The target is a lipocalin family protein from Salinimicrobium.

Target sequence: MKKYLFLLAAFTLIFFSSCSSDDDNGGEADPIIGTWTLVEASLFDVEGCTEQSFVTLKKGNTGSATFYLQQADCTPQSSSGEWENLGDSRYKLAVPVIGAVEGTVVFTGDDSFTFQTASTGSFTFEKQ

Starting minibinder sequence: QSHLESYARFRRKFLERLREMAEDEPRVRRVIEELMESPPLSPREDALRMRRKLAKEGGGEEFAPAFPYLLYASQ

All structures and binding effects here are computed estimates, which only experiments could confirm.

Problem: The starting design is the first baseline. Its F63, in helix 4, grazes target S119, while its Y72 hydrogen-bonds to the backbone of target F67, L69 and T75 and rests against L69, A72, Q77 and V97. What does F63->E/Y72->R do?

Solution: The pair is predicted to be deleterious, and the mutant has no reliable docking position. Charges may be poorly suited to these largely uncharged surfaces, though neither substitution can be blamed individually.

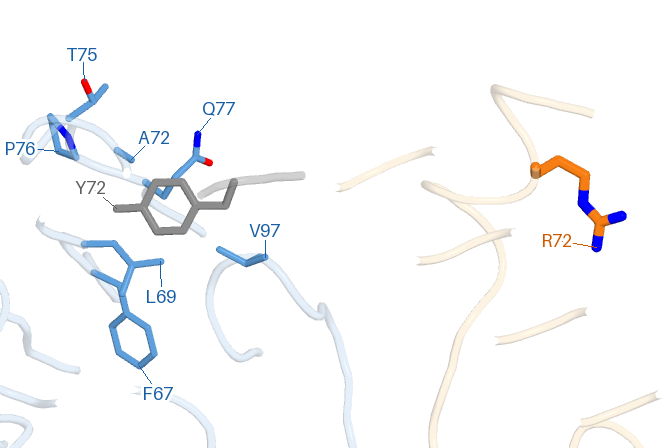
Y72->R is overlaid on the baseline pose near target L69, Q77 and V97, with the old side chain gray, the new one orange and target residues blue. Only one of the repeated predictions is pictured each time, with dashes for its possible hydrogen bonds; some don't hold up in repeat predictions, and the text doesn't count them.

Problem: In binder helix 1, S6 brushes target Q71 and F10 lies against F44 and Q71. Binder R17 contacts target L43 and F44, hydrogen-bonds to the L43 backbone and forms a salt bridge with D45. How does S6->Q/F10->L/R17->E fare?

Solution: It scores below the baseline, with its placement uncertain. Glutamate at 17 would face the like charge of target D45, a plausible cost, but the other substitutions may contribute.

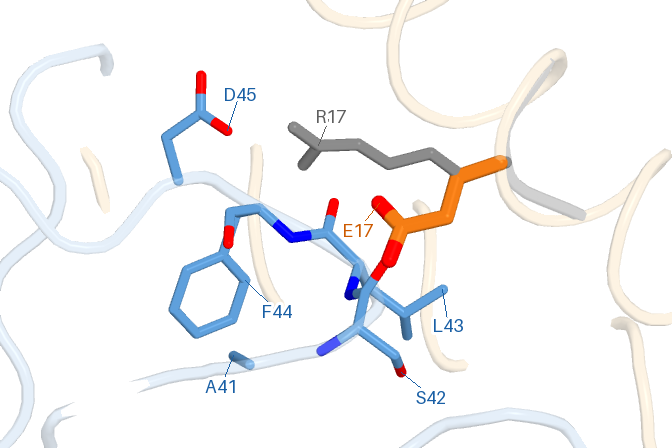
R17->E is overlaid on the baseline pose beside target L43, F44 and D45.

Problem: Binder E62 lightly touches target A118 and S119, and binder A73 skims L69, Q71 and A72. What follows from E62->F/A73->Y?

Solution: The mutant comes out behind in the prediction and lacks a dependable pose. One or both rings may be too bulky for these spots beside the target's loops.

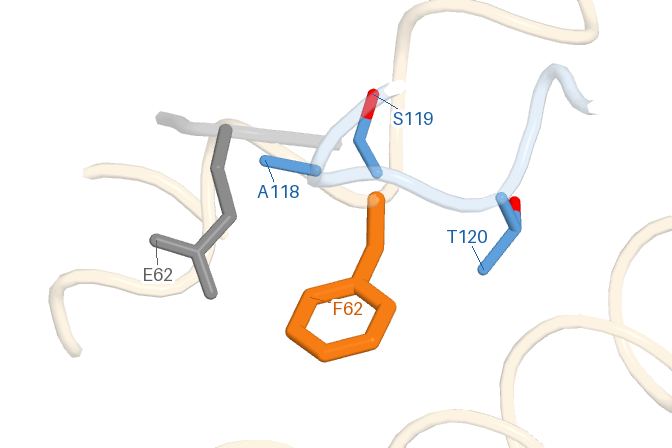
E62->F is overlaid on the baseline pose near target A118, S119 and T120.

Problem: Binder F10 meets target F44 and Q71. What is the effect of F10->L alone?

Solution: It is predicted to be harmful, and the complex cannot be modelled with confidence. Leucine is still hydrophobic, so the ring's size or flat shape probably matters.

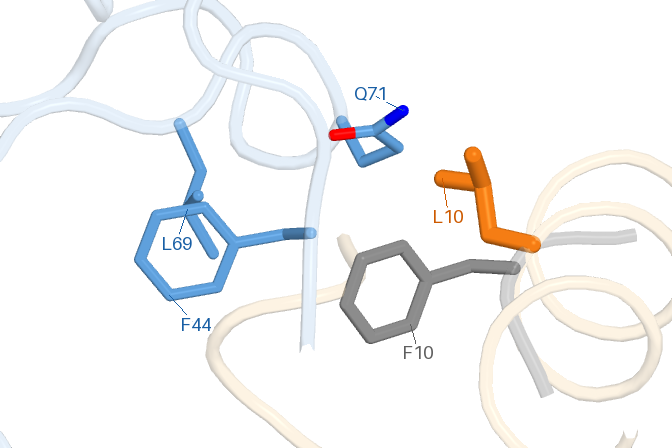
F10->L is overlaid on the baseline pose beside target F44, L69 and Q71.

Problem: Binder S6, L18 and F63 make only glancing contact with target Q71, L43 and S119, respectively. Where does S6->H/L18->I/F63->A rank?

Solution: It scores below the baseline, again without a trustworthy pose. Such faint contacts do not explain the result, and the three effects cannot be separated.

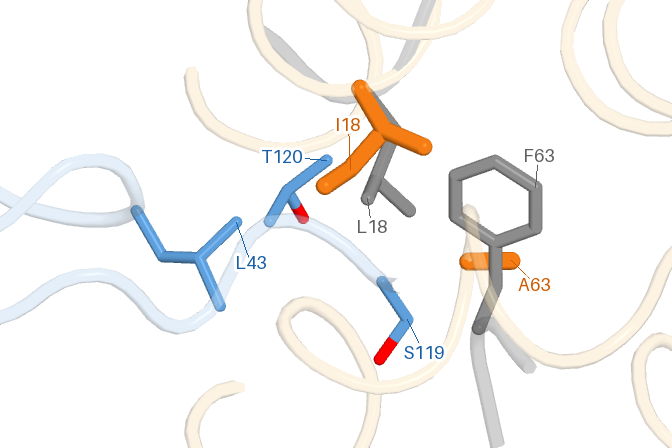
F63->A and L18->I are overlaid on the baseline pose near target L43, S119 and T120.

Problem: Binder Y72 bonds to the backbone of target F67, L69 and T75 and leans on L69, A72, Q77 and V97. What happens with Y72->S?

Solution: The mutant is predicted to bind much more tightly and becomes the baseline. S72 hydrogen-bonds to target Q71. Binder P68, Y69 and A73 gain contacts with target I98, L69 and Q71, respectively, while binder F10 loses F44. Despite its many contacts, the tyrosine may have kept helix 4 from settling against the target.

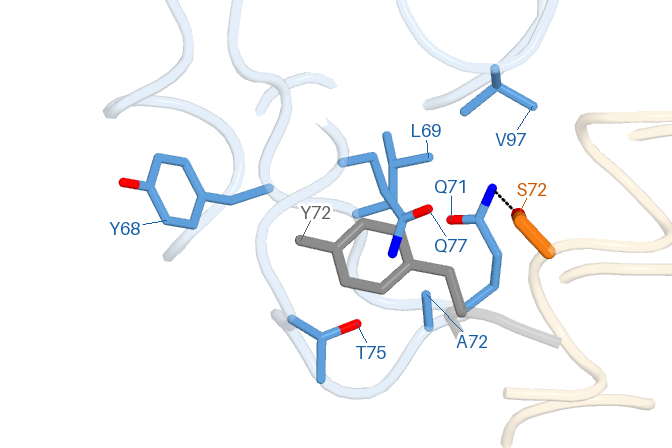
Y72->S is shown with target L69, Q71, A72 and Q77.

Problem: Binder E62 grazes target S119, and binder A73 now sits against Q71. How does E62->D/A73->L compare?

Solution: It falls far behind in the prediction, with no well-defined placement. Aspartate keeps the charge at 62, so crowding by leucine at 73 is a reasonable suspect, though unproven.

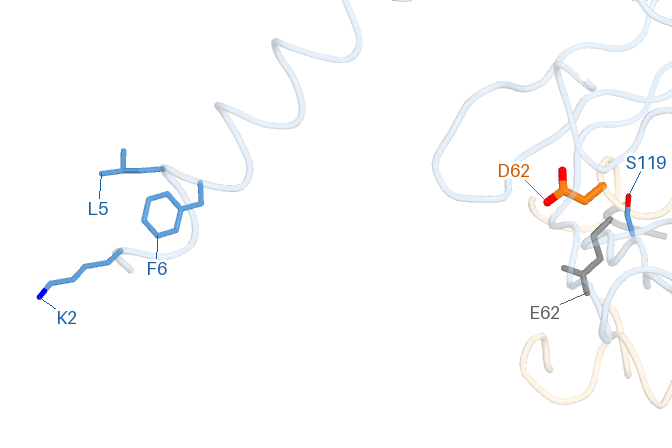
E62->D is shown with target K2, L5, F6 and S119.

Problem: Binder R17 hydrogen-bonds to the backbone of target S42, contacts S42, L43 and F44, and pairs with D45. Binder L18 brushes L43, and E25, in a loop, has no lasting target contact. What does R17->N/L18->M/E25->H do?

Solution: Weaker binding is predicted. N17 keeps the hydrogen bond and the contacts with S42 and L43, but loses F44 and the salt bridge. M18 and H25 touch as little as their predecessors, so the loss of arginine's reach and charge is the likeliest cause.

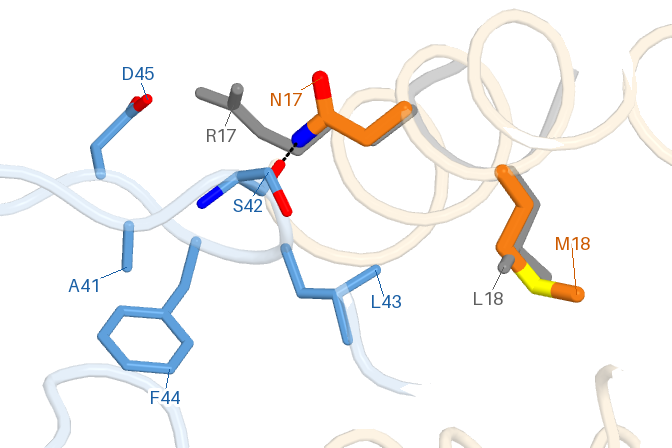
R17->N and L18->M are shown with target S42, L43, F44 and D45.

Problem: The methyl group of binder A73 rests on target Q71. What is expected of A73->G?

Solution: The substitution is predicted to be strongly deleterious, leaving the pose uncertain. Glycine removes the methyl contact and tends to destabilize helices, and either effect could matter.

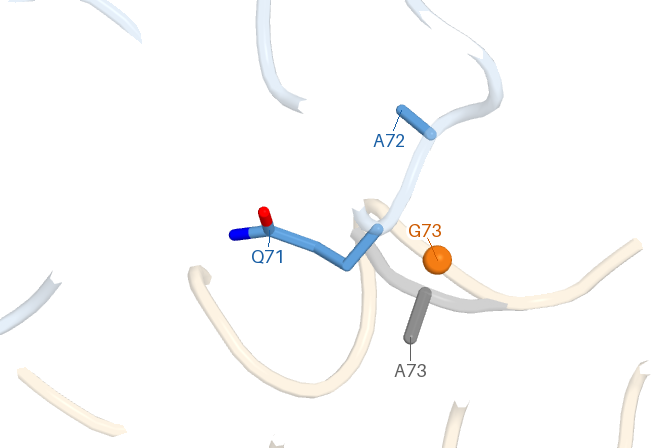
A73->G is shown beside target Q71 and A72.

Problem: Binder R17 runs along target S42, L43 and F44, bonding to the S42 backbone and pairing with D45. How does R17->F fare?

Solution: It scores far below the baseline and finds no convincing pose. A ring could offer hydrophobic contact but no salt bridge. Like the mutants carrying glutamate or asparagine here, this one suggests that the positive charge matters.

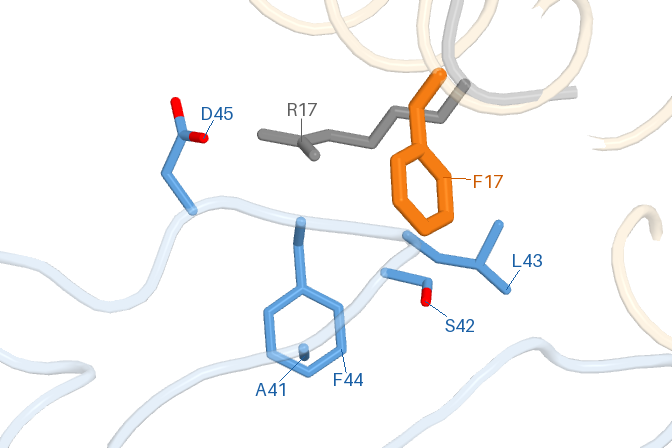
R17->F is overlaid on the baseline pose beside target S42, L43, F44 and D45.

Problem: Binder K13 also forms a salt bridge with target D45. What follows from K13->V?

Solution: The prediction is that it is very harmful, and the binder's position becomes unreliable. Short, uncharged valine cannot pair with D45, and its branching suits a helix poorly, so both properties may contribute.

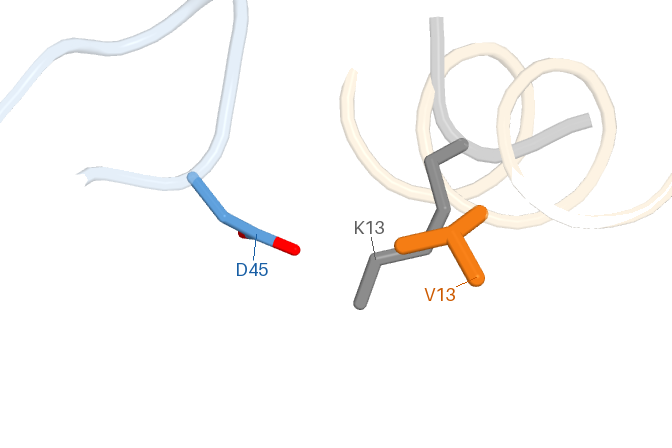
K13->V is overlaid on the baseline pose next to target D45.

Problem: Binder F63 just reaches target S119, and binder P68 lies against V97 and I98. What is the effect of F63->Y/P68->R?

Solution: This mutant comes out far ahead in the prediction and is the new baseline. Y63 makes fuller contact with S119, while R68 keeps V97 and hydrogen-bonds to the I98 backbone. Binder L18 settles against target L43, and binder E62 gains contact and a backbone hydrogen bond with S119. Binder R17 loses its bond to S42, P65 loses S119 and Y69 loses L43. The new polar contacts, and perhaps removing a proline from the helix, may explain the gain, but the credit cannot be divided.

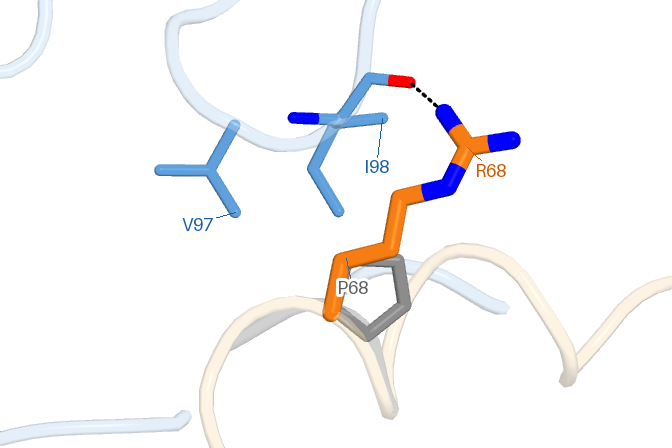
P68->R is shown with target V97 and I98.

Problem: Binder L18 contacts target L43, and binder M21 lies across S119, T120 and G121. Where does L18->Q/M21->V rank?

Solution: It scores far below the baseline, and the binder shifts. Q18 touches S119 and bonds to its backbone, while V21 only skims A118 and S119. Binder H3 and S6 pick up target D73 and Q70, respectively, but binder F14 loses L43 and R17 loses both F44 and D45. The two original hydrophobic side chains probably help hold helix 1 in register.

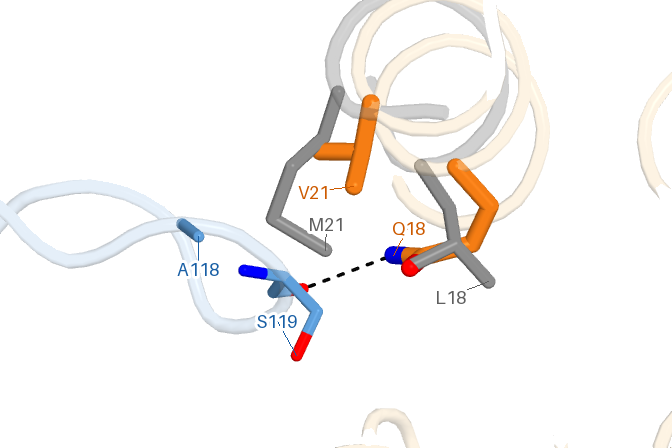
L18->Q and M21->V are shown near target A118 and S119, with the old binder overlaid on the new pose.

Problem: Binder E62 touches target S119 and makes a backbone hydrogen bond to it, binder F67 has no stable target contact, and binder S72 hydrogen-bonds to Q71. What does E62->K/F67->L/S72->A do?

Solution: The set is predicted to be beneficial and is carried forward as the baseline. K62 keeps both interactions, L67 still makes none, and binder A72 trades the hydrogen bond for light contact with target L69, Q71 and A72. Binder Y69 regains L43 as L18 loses it. The contacts offer no clear explanation, though lysine may suit this acidic target and alanine favors helices.

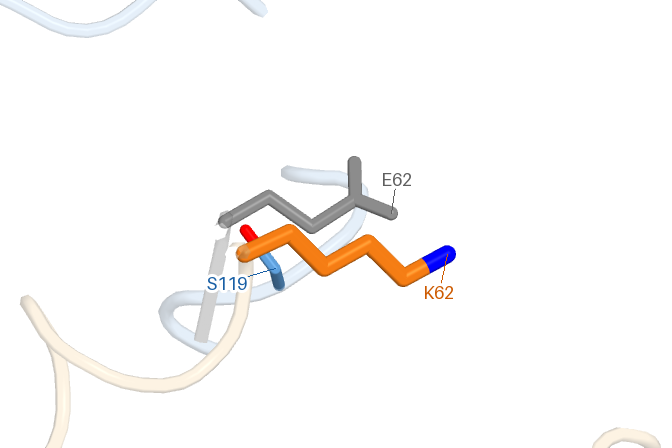
E62->K is shown beside target S119.

Problem: Binder K13 pairs with target D45, binder A72 brushes target L69, Q71 and A72, and binder A73 rests on Q71. How does K13->R/A72->L/A73->G compare?

Solution: It is predicted to bind far more weakly. R13 retains the salt bridge, L72 presses against target L69, Q71, A72, Q77 and V97, and G73 only grazes Q71. Glycine at 73 was already costly alone, and leucine may restore unwelcome bulk at 72. More contacts at one position need not mean a better design.

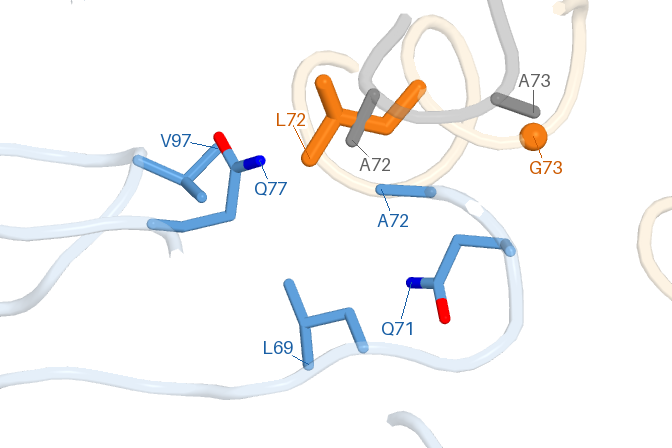
A72->L and A73->G are shown with target L69, Q71, A72, Q77 and V97.

Problem: Binder F14 lies against target L43. What happens with F14->Q?

Solution: The mutant drops far behind in the prediction. Q14 hardly reaches L43, and binder M21 loses L43, S119 and G121, although R17 regains its bond to the S42 backbone. The ring probably supports a hydrophobic cluster around L43 that polar glutamine cannot maintain.

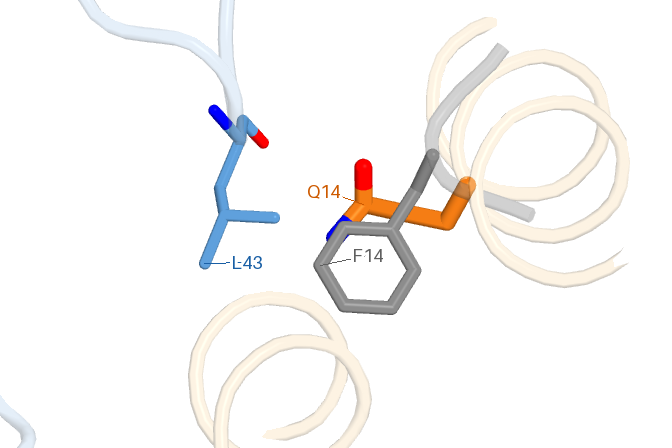
F14->Q is shown next to target L43.

Problem: Binder F10 contacts target Q71, while binder R68 touches V97 and bonds to the I98 backbone. What is expected of F10->S/R68->F?

Solution: The pair is predicted to be highly deleterious, and no pose is well supported. Losing the ring at 10 was unfavorable before, and phenylalanine at 68 has no side-chain hydrogen-bond donor, so either substitution could be responsible.

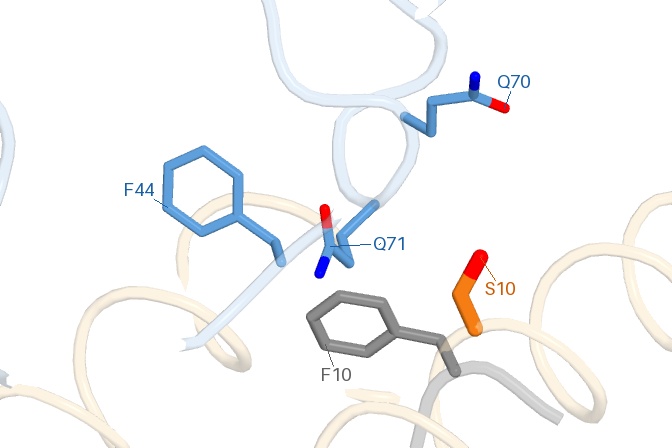
F10->S is shown near target F44, Q70 and Q71.

Problem: Binder Y63 rests against target S119. How does Y63->S fare?

Solution: It scores far below the baseline, with an uncertain placement. Serine keeps a hydroxyl but lacks the ring's reach and surface. The need for a ring here would also fit the earlier mutants carrying glutamate or alanine.

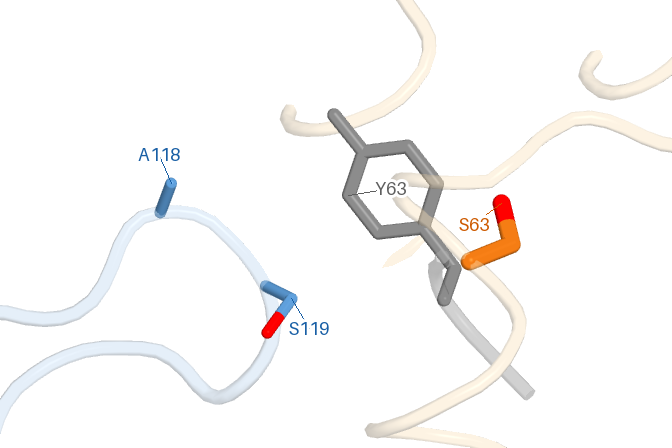
Y63->S is shown beside target A118 and S119.

The best design overall is the E62->K/F67->L/S72->A mutant, which differs from the start by E62->K/F63->Y/F67->L/P68->R/Y72->A. It scores far above the starting design, and its interface is predicted with confidence.

Final sequence: QSHLESYARFRRKFLERLREMAEDEPRVRRVIEELMESPPLSPREDALRMRRKLAKEGGGEKYAPALRYLLAASQ

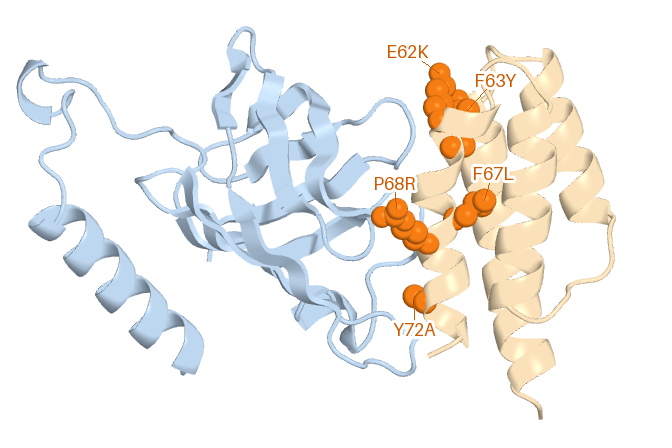
The whole final complex is shown with the target pale blue, the binder pale orange and the side chains that differ from the start as orange spheres.

On binder helix 1, the predictions favor long, positive side chains at 13 and 17 to pair with target D45, phenylalanine at 10 against Q71 and at 14 against L43, and methionine at 21 spanning L43 and the S119 to G121 loop.

On binder helix 4, Y69 was never varied but has the broadest modelled contacts, including target L43, F44, L69, V97, I98 and F123. Around it, the predictions favor a small residue at 72, alanine at 73 against Q71 and an aromatic ring at 63 against S119. Arginine at 68, bonding to the I98 backbone, and lysine at 62, beside S119, belong to favored combinations but were not tested alone. Binder A66 and Q75 add contacts with target T120 and Q77.

The predictions argue against removing the positive charges facing D45, giving up the rings at 10, 14 and 63, placing bulk at 72 or putting glycine at 73. Mutants with larger residues at 73, or with positions 18 and 21 changed together, also score lower, although their individual effects remain unresolved.